# Shaping an antibody interface with prefoldin subunit 5

Prefoldin subunit 5 (PFD5) of *Arabidopsis thaliana* is part of a chaperone complex that helps new proteins fold. The site considered here is mostly helical, with adjoining strands, and mixes hydrophobic, polar and charged side chains.

Target sequence: MASSSSRGEMEKMGIDQLKALKEQADLEVNLLQDSLNNIRTATVRLDAAAAALNDLSLRPQGKKMLVPLTASLYVPGTLDEADKVLVDIGTGYFIEKTMDDGKDYCQRKINLLKSNFDQLFEVAAKKKSVADEAGMVLQAKVKQLTAATTS

Starting antibody Fv: VH: EVQLVESGGGLVRPGRSLRLSCTVSGFTFSYYAMSWVRQAPGKGLEWISFIRSKAYGGTTEYAASVKGRFTISRDDSKNIAYLQMNSLKTEDTAVYYCARDEDYGIYWEGYFDLWGQGTTVTVSS VL: DIQMTQSPSSLSASVGDRVTITCRTSQGISSALAWYQQKPGKAPKLLIFDASSLESGVPSRFSGSGSGTVFTLTISSLQPEDFAAYYCQQFNSYPLTFGQGTRLEIK

Co-folded model of the target and the binder:
């Protein structure tokens, strides 16, 4: 768990310093949570693409279908070649792959995203712990200050 | 001009430390993952580490040969990537390249479309 | 770790020759393979990614093929500027690994 040395350093801080620390930590947690959501969304999109590629490999050439251009944008189309697809590689670029290569690409990227998600989740959890600790120390100092002024 | 420029190499004794810098210009550094790749004299290429963009946590990976001794980091405000090399060994003697990983948003690819000129590190008694 | 073995380790050829370099991997990597050219004293230059996709600005005499565990780089008509070292690199999984290299020399 987070070290007691972090708590000890926080307890030496003034109220204004603790507020700034907490605000910065909260901002960083929000940004990391946004990135975790982006990874989750991308994983879902790649899972759907992999499933669609698997389904396409079982269908005759020329069948009408909605053709994904991105995870959220589709156009009507027909299969031009039964074994080739365009793969969205993330920044508006598409590359041509066989259906088998497309499936493997999606699975490789899903695996990398899941690994990054796990690492990023731990980073976010640690930063959240810092924010929570700063909040508790801040609350305790405000109580001490309030008690001192009322006596 | 799109480029990567390494600096900070030199001659050091075993057990000492050295910090390499990779200065980035001509593209938006904060969008890219970056790697260090080294090449021992007369030998092939060895990937050492990479660092993801800050948007994805600045998380890192390391080759087993350097894990625990080397630390990759980045300062996006200065457009610099760093490699902190501690407990240097004679087998760390190499030209060190920084390289841009293709990174299409959240999809770092693992191959390198842009390389610096390299900086030489010699670890010798 | 995925081991990458290139063959031949060196090769002599004449301008105009067709040259083939092979990269073998210790386990399947699908098409997650790149090829690099490196001239003496210079940084590597990306030629091929995804086993067969030509990088922008690379001459069409370069081509890549293969999938799984065996990959080839082919230069269809060797030019004087093609005399260099060539490396394959897998990007299927970490750690990223390179072949030991192939030196292509003028005959």
């Amino acid at each position: 768990m987070a070290s007691s040395s972090s708590r000890g350093e926080m307890e030496k801080m003034g109220i204004d310093q603790l507020k700034a620390l907490k605000e910065q930590a909260d901002l960083e947690v929000n940004l990391l949570q946004d990135s975790l959501n982006n990874i989750r969304t991308a994983t879902v999109r790649l899972d759907a693409a992999a499933a669609a590629l698997n389904d396409l490999s079982l269908r005759p050439q020329g069948k009408k279908m909605l053709v994904p251009l991105t995870a959220s944008l589709y156009v009507p189309g027909t299969l031009d070649e039964a074994d080739k697809v365009l793969v969205d590689i993330g920044t508006g670029y598409f590359i041509e792959k066989t259906m088998d290569d497309g499936k493997d690409y999606c699975q490789r990227k899903i695996n990398l995203l899941k690994s990054n998600f796990d690492q990023l989740f731990e980073v976010a959890a640690k930063k959240k712990s810092v924010a929570d600790e700063a909040g508790m120390v801040l609350q305790a100092k405000v109580k001490q200050l309030t008690a001192a002024t009322t006596s | 001009e799109v480029q990567l420029v390494e600096s900070g190499g030199g001659l050091v004794r075993p057990g000492r430390s050295l910090r390499l810098s990779c200065t980035v210009s001509g593209f938006t550094f904060s969008y890219y993952a970056m790697s260090w790749v080294r090449q021992a004299p007369g030998k092939g290429l060895e990937w050492i580490s990479f660092i993801r963009s800050k948007a994805y946590g600045g998380t890192t990976e390391y080759a087993a040969s350097v894990k625990g001794r080397f630390t990759i980091s980045r300062d996006d405000s200065k457009n610099i990537a760093y490699l902190q090399m501690n407990s240097l060994k004679t087998e760390d003697t190499a030209v060190y390249y920084c390289a841009r990983d293709e990174d299409y948003g959240i999809y770092w690819e693992g191959y390198f479309d842009l390389w610096g000129q390299g900086t030489t590190v010699t670890v010798s008694s | 770790d995925i081991q990458m073995t290139q063959s031949p380790s060196s090769l002599s050829a004449s301008v105009g020759d067709r040259v083939t370099i092979t990269c073998r991997t210790s386990q399947g990597i699908s098409s997650a393979l790149a090829w690099y050219q490196q001239k003496p004293g210079k940084a590597p230059k990306l030629l091929i990614f995804d086993a067969s996709s030509l990088e922008s600005g690379v001459p069409s005499r370069f081509s890549g093929s293969g999938s799984g565990t065996v990959f080839t780089l082919t230069i269809s008509s060797l030019q004087p500027e093609d005399f260099a070292a060539y490396y394959c690199q897998q990007f299927n999984s970490y750690p990223l690994t390179f072949g030991q290299g192939t030196r292509l020399e003028i005959k």

Every structure and outcome here comes from computational prediction rather than measurement. Numbering runs sequentially along each chain. Antibody residues are marked heavy-chain or light-chain, and all others belong to the target.

## The heavy-chain loops and their surroundings

Following heavy-chain S30G/Y31D/T59Y, predicted binding is probably weaker than at the start. Heavy-chain Thr59 originally hydrogen-bonds to Asn116 and rests against Gln119, while the two CDR-H1 positions make no lasting contact. Tyrosine may be too bulky here, but the mutant cannot be placed reliably, so the cause stays open.

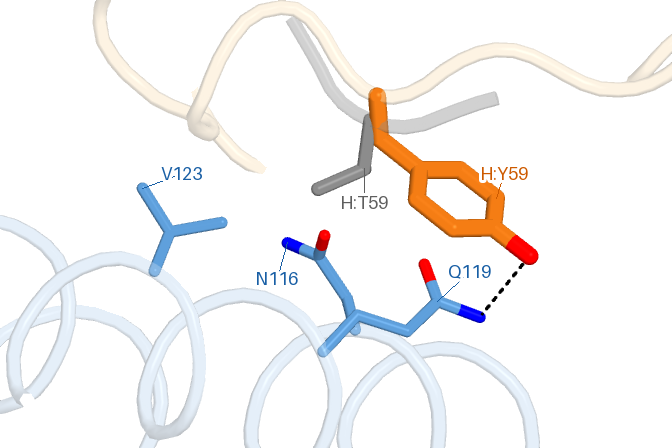
Heavy-chain T59Y beside Asn116, Gln119 and Val123, with the old side chain gray, the new one orange and target residues blue. Here and below, any dashes link polar atoms that lie close in one sampled model; only those that persist from model to model count as bonds in the text.

My read on heavy-chain S30G/Y31R is a gain in predicted affinity, making this mutant the current lead. Neither position engages the target before or after. Elsewhere, heavy-chain Glu109 gains a salt bridge to Arg108 and heavy-chain Thr59 stops packing against Gln119, so the benefit may be indirect.

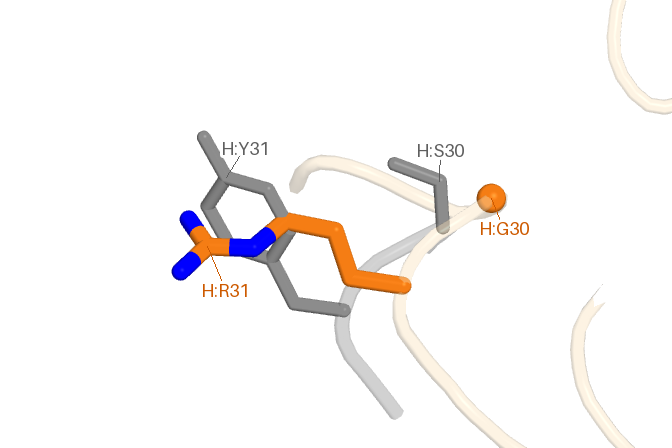
Heavy-chain S30G/Y31R, with no target residue close enough to draw.

In brief, the prediction for heavy-chain R31D/E102Y/D103T is probably worse. None of these positions holds a steady contact in either form. Hydrogen bonds to Tyr105 and Lys97 appear elsewhere, while heavy-chain Tyr107 loses its packing against Lys109. This mixed exchange offers no clear explanation.

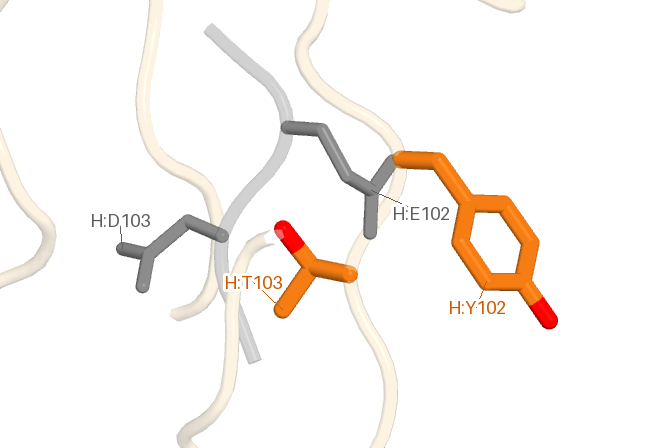
Heavy-chain E102Y/D103T, with no target residue nearby.

With heavy-chain R31D and light-chain A32D, the binder is expected to hold the target less firmly. Light-chain Ala32 lies against Arg108 in the current lead, and the mutant has no dependable pose. Aspartate can pair with arginine, but burying a charge may be costly. Either replacement could be responsible.

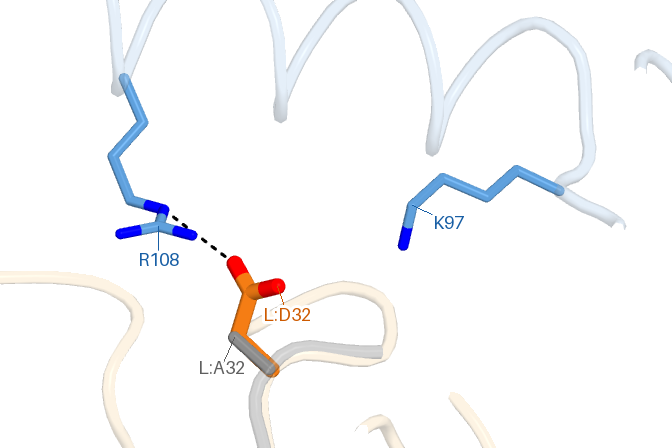
Light-chain A32D near Lys97 and Arg108, with the old binder laid onto the new pose.

The model says heavy-chain T59I strengthens the interface, and this mutant becomes the current lead. Threonine at this stage only grazes Val123, whereas isoleucine packs against both Gln119 and Val123. A larger, nonpolar side chain plausibly suits this helical patch. Heavy-chain Arg52 and Tyr56 also gain hydrogen bonds to Asn116 and Asn38, respectively.

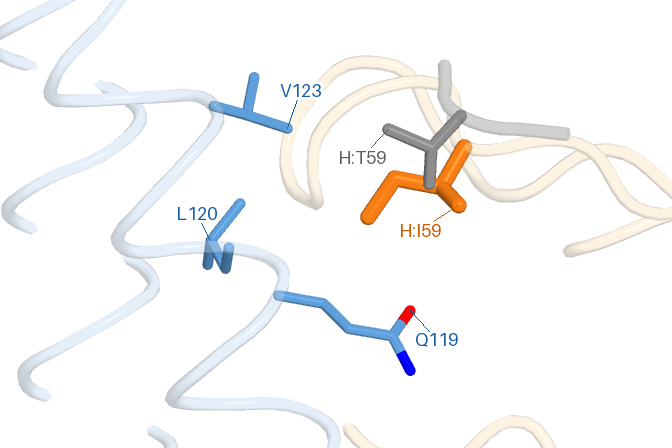
Heavy-chain T59I beside Gln119, Leu120 and Val123.

Following heavy-chain E102R/D103G, predicted binding is weaker. Neither position contacts the target steadily, before or after. Although some packing is added elsewhere, both newly gained hydrogen bonds disappear and heavy-chain Tyr56 leaves Ile39. Changing the charge and flexibility of CDR-H3 may disturb its neighbours.

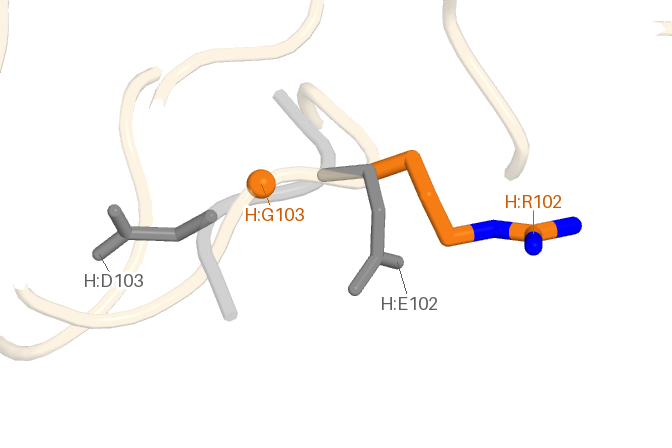
Heavy-chain E102R/D103G, with no target residue in range.

I read heavy-chain R31D/I59T with light-chain Y94W as a probable loss in computed affinity. The restored threonine only brushes Gln119 and Val123, and the other two positions remain without steady contacts. Losing the isoleucine's packing is the simplest explanation, though this mutant does not isolate it.

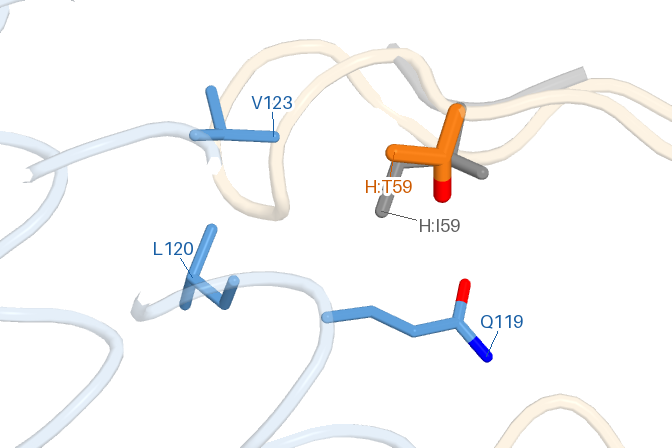
Heavy-chain I59T beside Gln119, Leu120 and Val123.

In a word, the prediction for heavy-chain R31D/I59T/I106L is worse. Threonine again loosens the contact with Gln119 and Val123. Heavy-chain Ile106 packs against Thr91 and Leu113, but leucine meets Asn38 instead, and the CDR-H2 hydrogen bonds to Asn116 and Asn38 vanish. Side-chain branching may matter, although the effects cannot be separated.

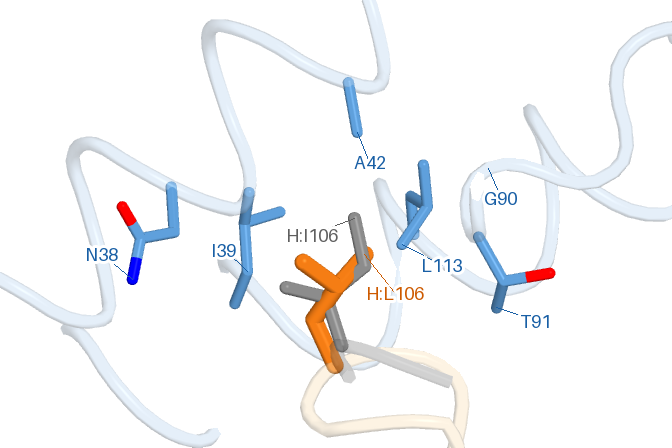
Heavy-chain I106L among Asn38, Ile39, Ala42, Gly90, Thr91 and Leu113.

## The light-chain surface and CDR-H2

With light-chain A32Q/F49W, the modelled binder holds the target about as firmly. Glutamine keeps alanine's contact with Arg108, and tryptophan reaches Ile95 where phenylalanine had no steady partner. Heavy-chain Lys54 gains a salt bridge to Glu28 as heavy-chain Glu109 loses its bridge to Arg108, so the changes may cancel. Neither replacement is kept.

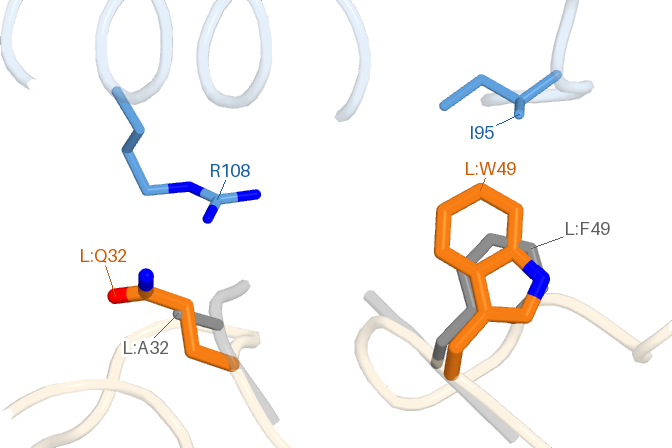
Light-chain A32Q/F49W with Ile95 and Arg108.

The model says heavy-chain R31D/R52Y/I59R greatly weakens the interface. The mutant removes heavy-chain Arg52, which hydrogen-bonds to Asn116 and Gln119, and puts a charge where isoleucine packs against Gln119 and Val123. No reliable pose emerges, perhaps because two supports on one helix change together.

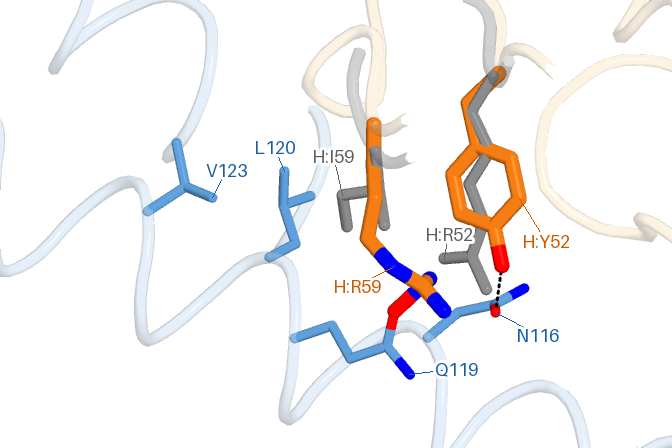
Heavy-chain R52Y/I59R with Asn116, Gln119, Leu120 and Val123.

Following heavy-chain G58Y with light-chain D50E/S53I, predicted binding is stronger, and this becomes the current lead. Light-chain Ser53 only skims Lys97, whereas isoleucine settles against Ile89 and Ile95, a plausible hydrophobic match. Light-chain Glu50 keeps aspartate's contacts with Tyr105 and Arg108 but drops its bridge to Lys97. Heavy-chain position 58 still has no steady contact, though its loop gains packing against Glu28 and Leu31. No single replacement can take the credit.

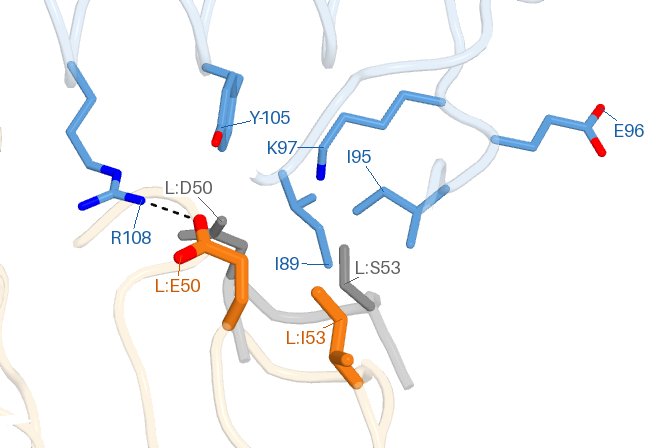
Light-chain D50E/S53I among Ile89, Ile95, Glu96, Lys97, Tyr105 and Arg108.

## CDR-H3 and the rim of the interface

My read on heavy-chain G110D is no real difference in predicted affinity. Neither glycine nor aspartate engages the target. Contacts added elsewhere, including a salt bridge from heavy-chain Lys54 to Glu28, bring no clear benefit, and the current lead stays.

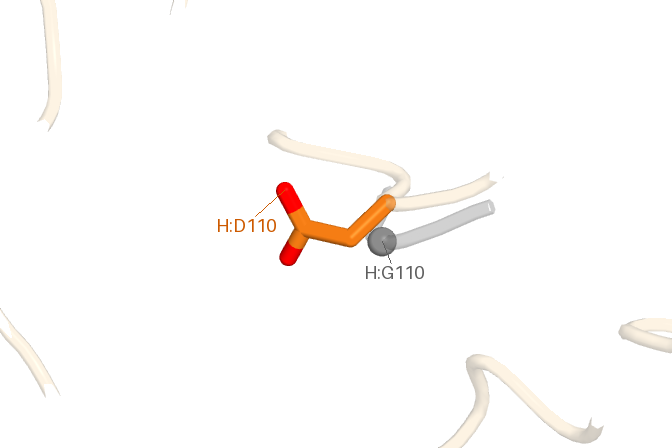
Heavy-chain G110D, with no target residue nearby.

The one-word forecast for light-chain G28R is worse. Arginine forms a salt bridge to Asp104 where glycine had no partner. Despite further gains elsewhere, heavy-chain Ile59 loses Leu120 and Val123, and heavy-chain Ile106 loses Leu113. An added charge pair seems poor compensation for that hydrophobic packing.

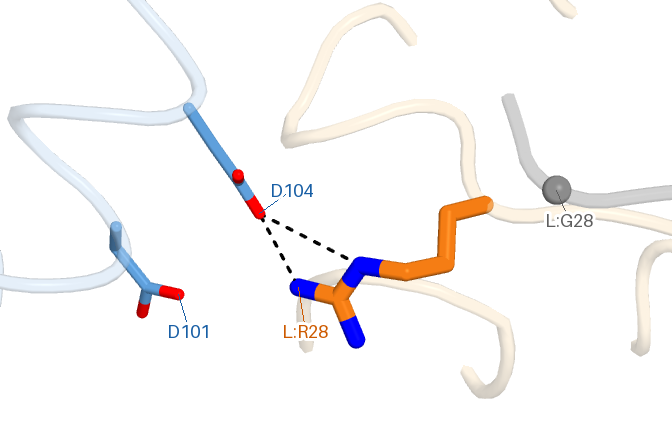
Light-chain G28R beside Asp101 and Asp104.

With heavy-chain Y104E and light-chain N92L, the binder is expected to hold about as firmly, so neither is adopted. Glutamate touches Gly90 where tyrosine had no steady contact, and leucine packs against Arg108, which asparagine hardly reached. Heavy-chain Ile106 leaves Asn38 and Ala42, possibly offsetting these gains.

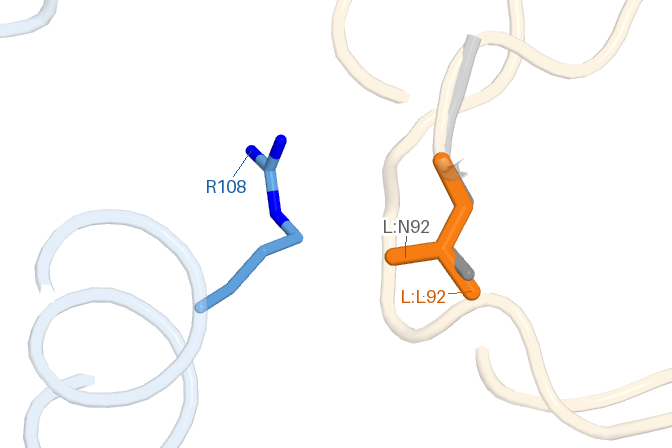
Light-chain N92L beside Arg108.

The model says heavy-chain A55W weakens the interface. Tryptophan keeps alanine's packing against Leu31 and its backbone hydrogen bond to Ser35. Hydrogen bonds appear elsewhere, but heavy-chain Ile59 loses Leu120 and heavy-chain Ile106 loses Leu113. Accommodating the large ring may shift the antibody away from those leucines.

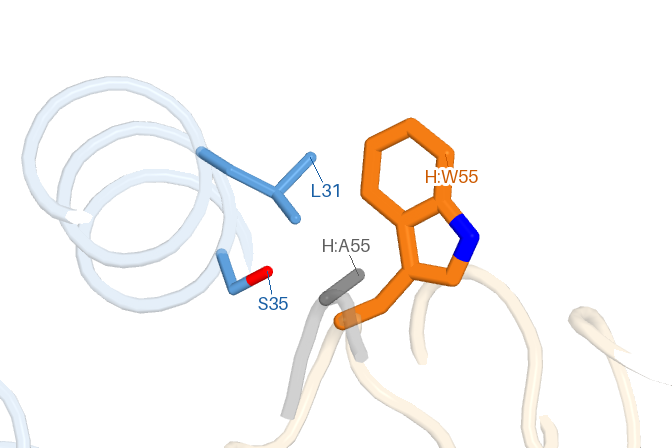
Heavy-chain A55W beside Leu31 and Ser35.

Following heavy-chain D103G/Y104E, predicted binding is slightly stronger, and this mutant becomes the current lead. Neither position has a steady target contact before or after, so contacts do not explain the gain. The pair moves a negative charge one place along CDR-H3 and may let the loop relax.

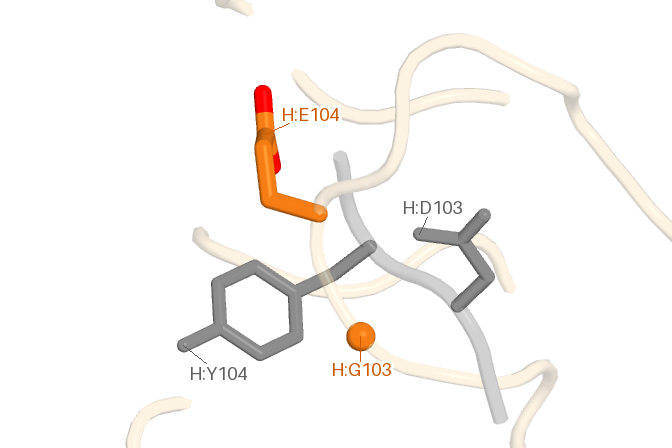
Heavy-chain D103G/Y104E, with the old binder laid onto the new pose and no target residue nearby.

I read heavy-chain E102R as a loss in predicted affinity. Glutamate has no steady target contact, and arginine merely grazes Thr91. Heavy-chain Tyr107 gains contacts, but heavy-chain Ile59 loses Leu120, and heavy-chain Ile106 loses both Leu113 and its backbone hydrogen bond to Asn116. The glutamate may help maintain the loop's shape.

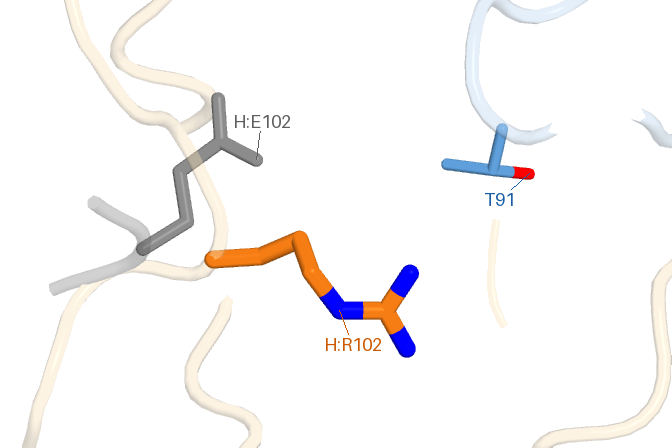
Heavy-chain E102R beside Thr91.

In a word, the prediction for light-chain N92L alone is neutral. Leucine turns asparagine's glancing contacts with Arg108 and Leu112 into packing against Arg108. Heavy-chain Glu109 loses its salt bridge to that same arginine, suggesting an even trade. The replacement is not kept.

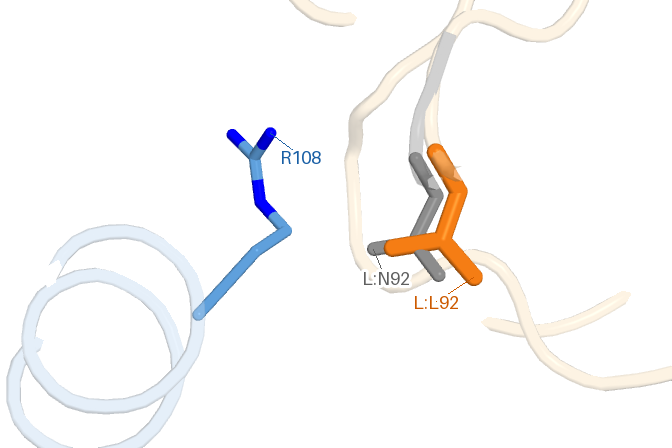
Light-chain N92L next to Arg108.

With heavy-chain A55T, the modelled binder holds the target about as firmly, and alanine stays. The hydrogen bond to Ser35 survives, as befits a backbone interaction. Packing against Leu31 is lost, perhaps balanced by new light-chain contacts with Ile89, Tyr93 and Ile95.

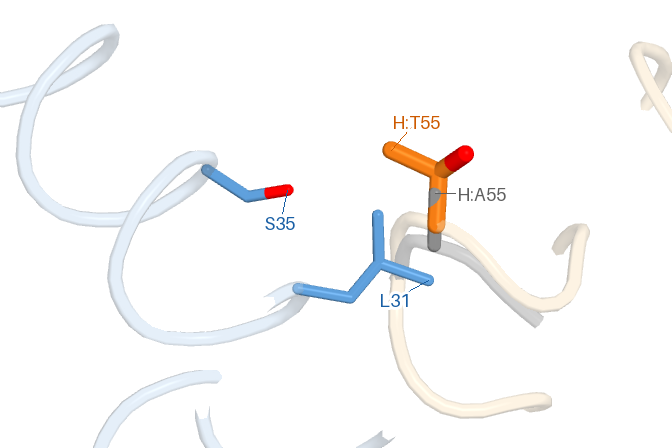
Heavy-chain A55T beside Leu31 and Ser35.

## The whole interface

The best design carries heavy-chain S30G/Y31R/G58Y/T59I/D103G/Y104E and light-chain D50E/S53I. It is predicted to bind far better than the starting antibody, with moderate confidence in the modelled interface.

Final sequence: VH: EVQLVESGGGLVRPGRSLRLSCTVSGFTFGRYAMSWVRQAPGKGLEWISFIRSKAYGYITEYAASVKGRFTISRDDSKNIAYLQMNSLKTEDTAVYYCARDEGEGIYWEGYFDLWGQGTTVTVSS VL: DIQMTQSPSSLSASVGDRVTITCRTSQGISSALAWYQQKPGKAPKLLIFEASILESGVPSRFSGSGSGTVFTLTISSLQPEDFAAYYCQQFNSYPLTFGQGTRLEIK

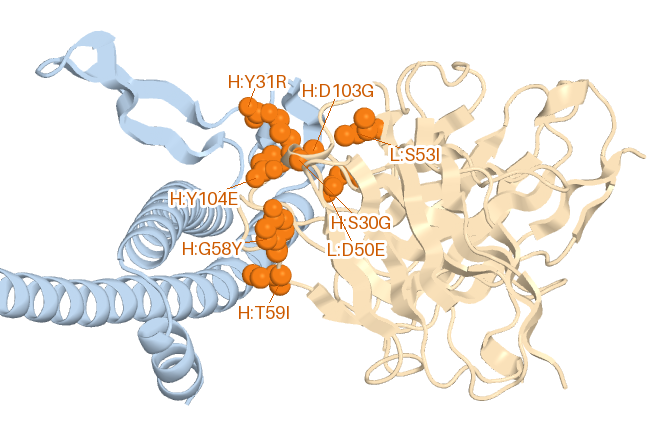
The final complex, with the target pale blue, the binder pale orange and side chains that differ from the start as orange spheres.

The predictions favor hydrophobic packing along the target's helices. The clearest case is isoleucine at heavy-chain position 59, against Gln119, Leu120 and Val123. Heavy-chain Ile106 and Tyr107 supply branched and aromatic side chains against Leu113 while their backbones hydrogen-bond to Asn116, and heavy-chain Trp108 covers Asn116 and Gln119. Heavy-chain Lys54, Ala55 and Tyr56 line the stretch from Glu28 to Ser35, where position 55 does best with a small side chain.

They also favor acidic partners for the basic patch: heavy-chain Glu109 pairs with Arg108 and Lys109, and light-chain Glu50 with Arg108. Uncharged alanine or glutamine appears to fit light-chain position 32, and light-chain Ile53 gives Ile89 a nonpolar partner.

The predictions argue against tryptophan at heavy-chain position 55 and arginine at heavy-chain 102 or light-chain 28, each of which costs packing against Leu113 and Leu120. Aspartate at heavy-chain 31 or light-chain 32, and tyrosine or arginine at heavy-chain 59, also look unfavorable, though they appear only in combinations. On this target, a new contact at the rim is not expected to pay if it loosens the hydrophobic centre.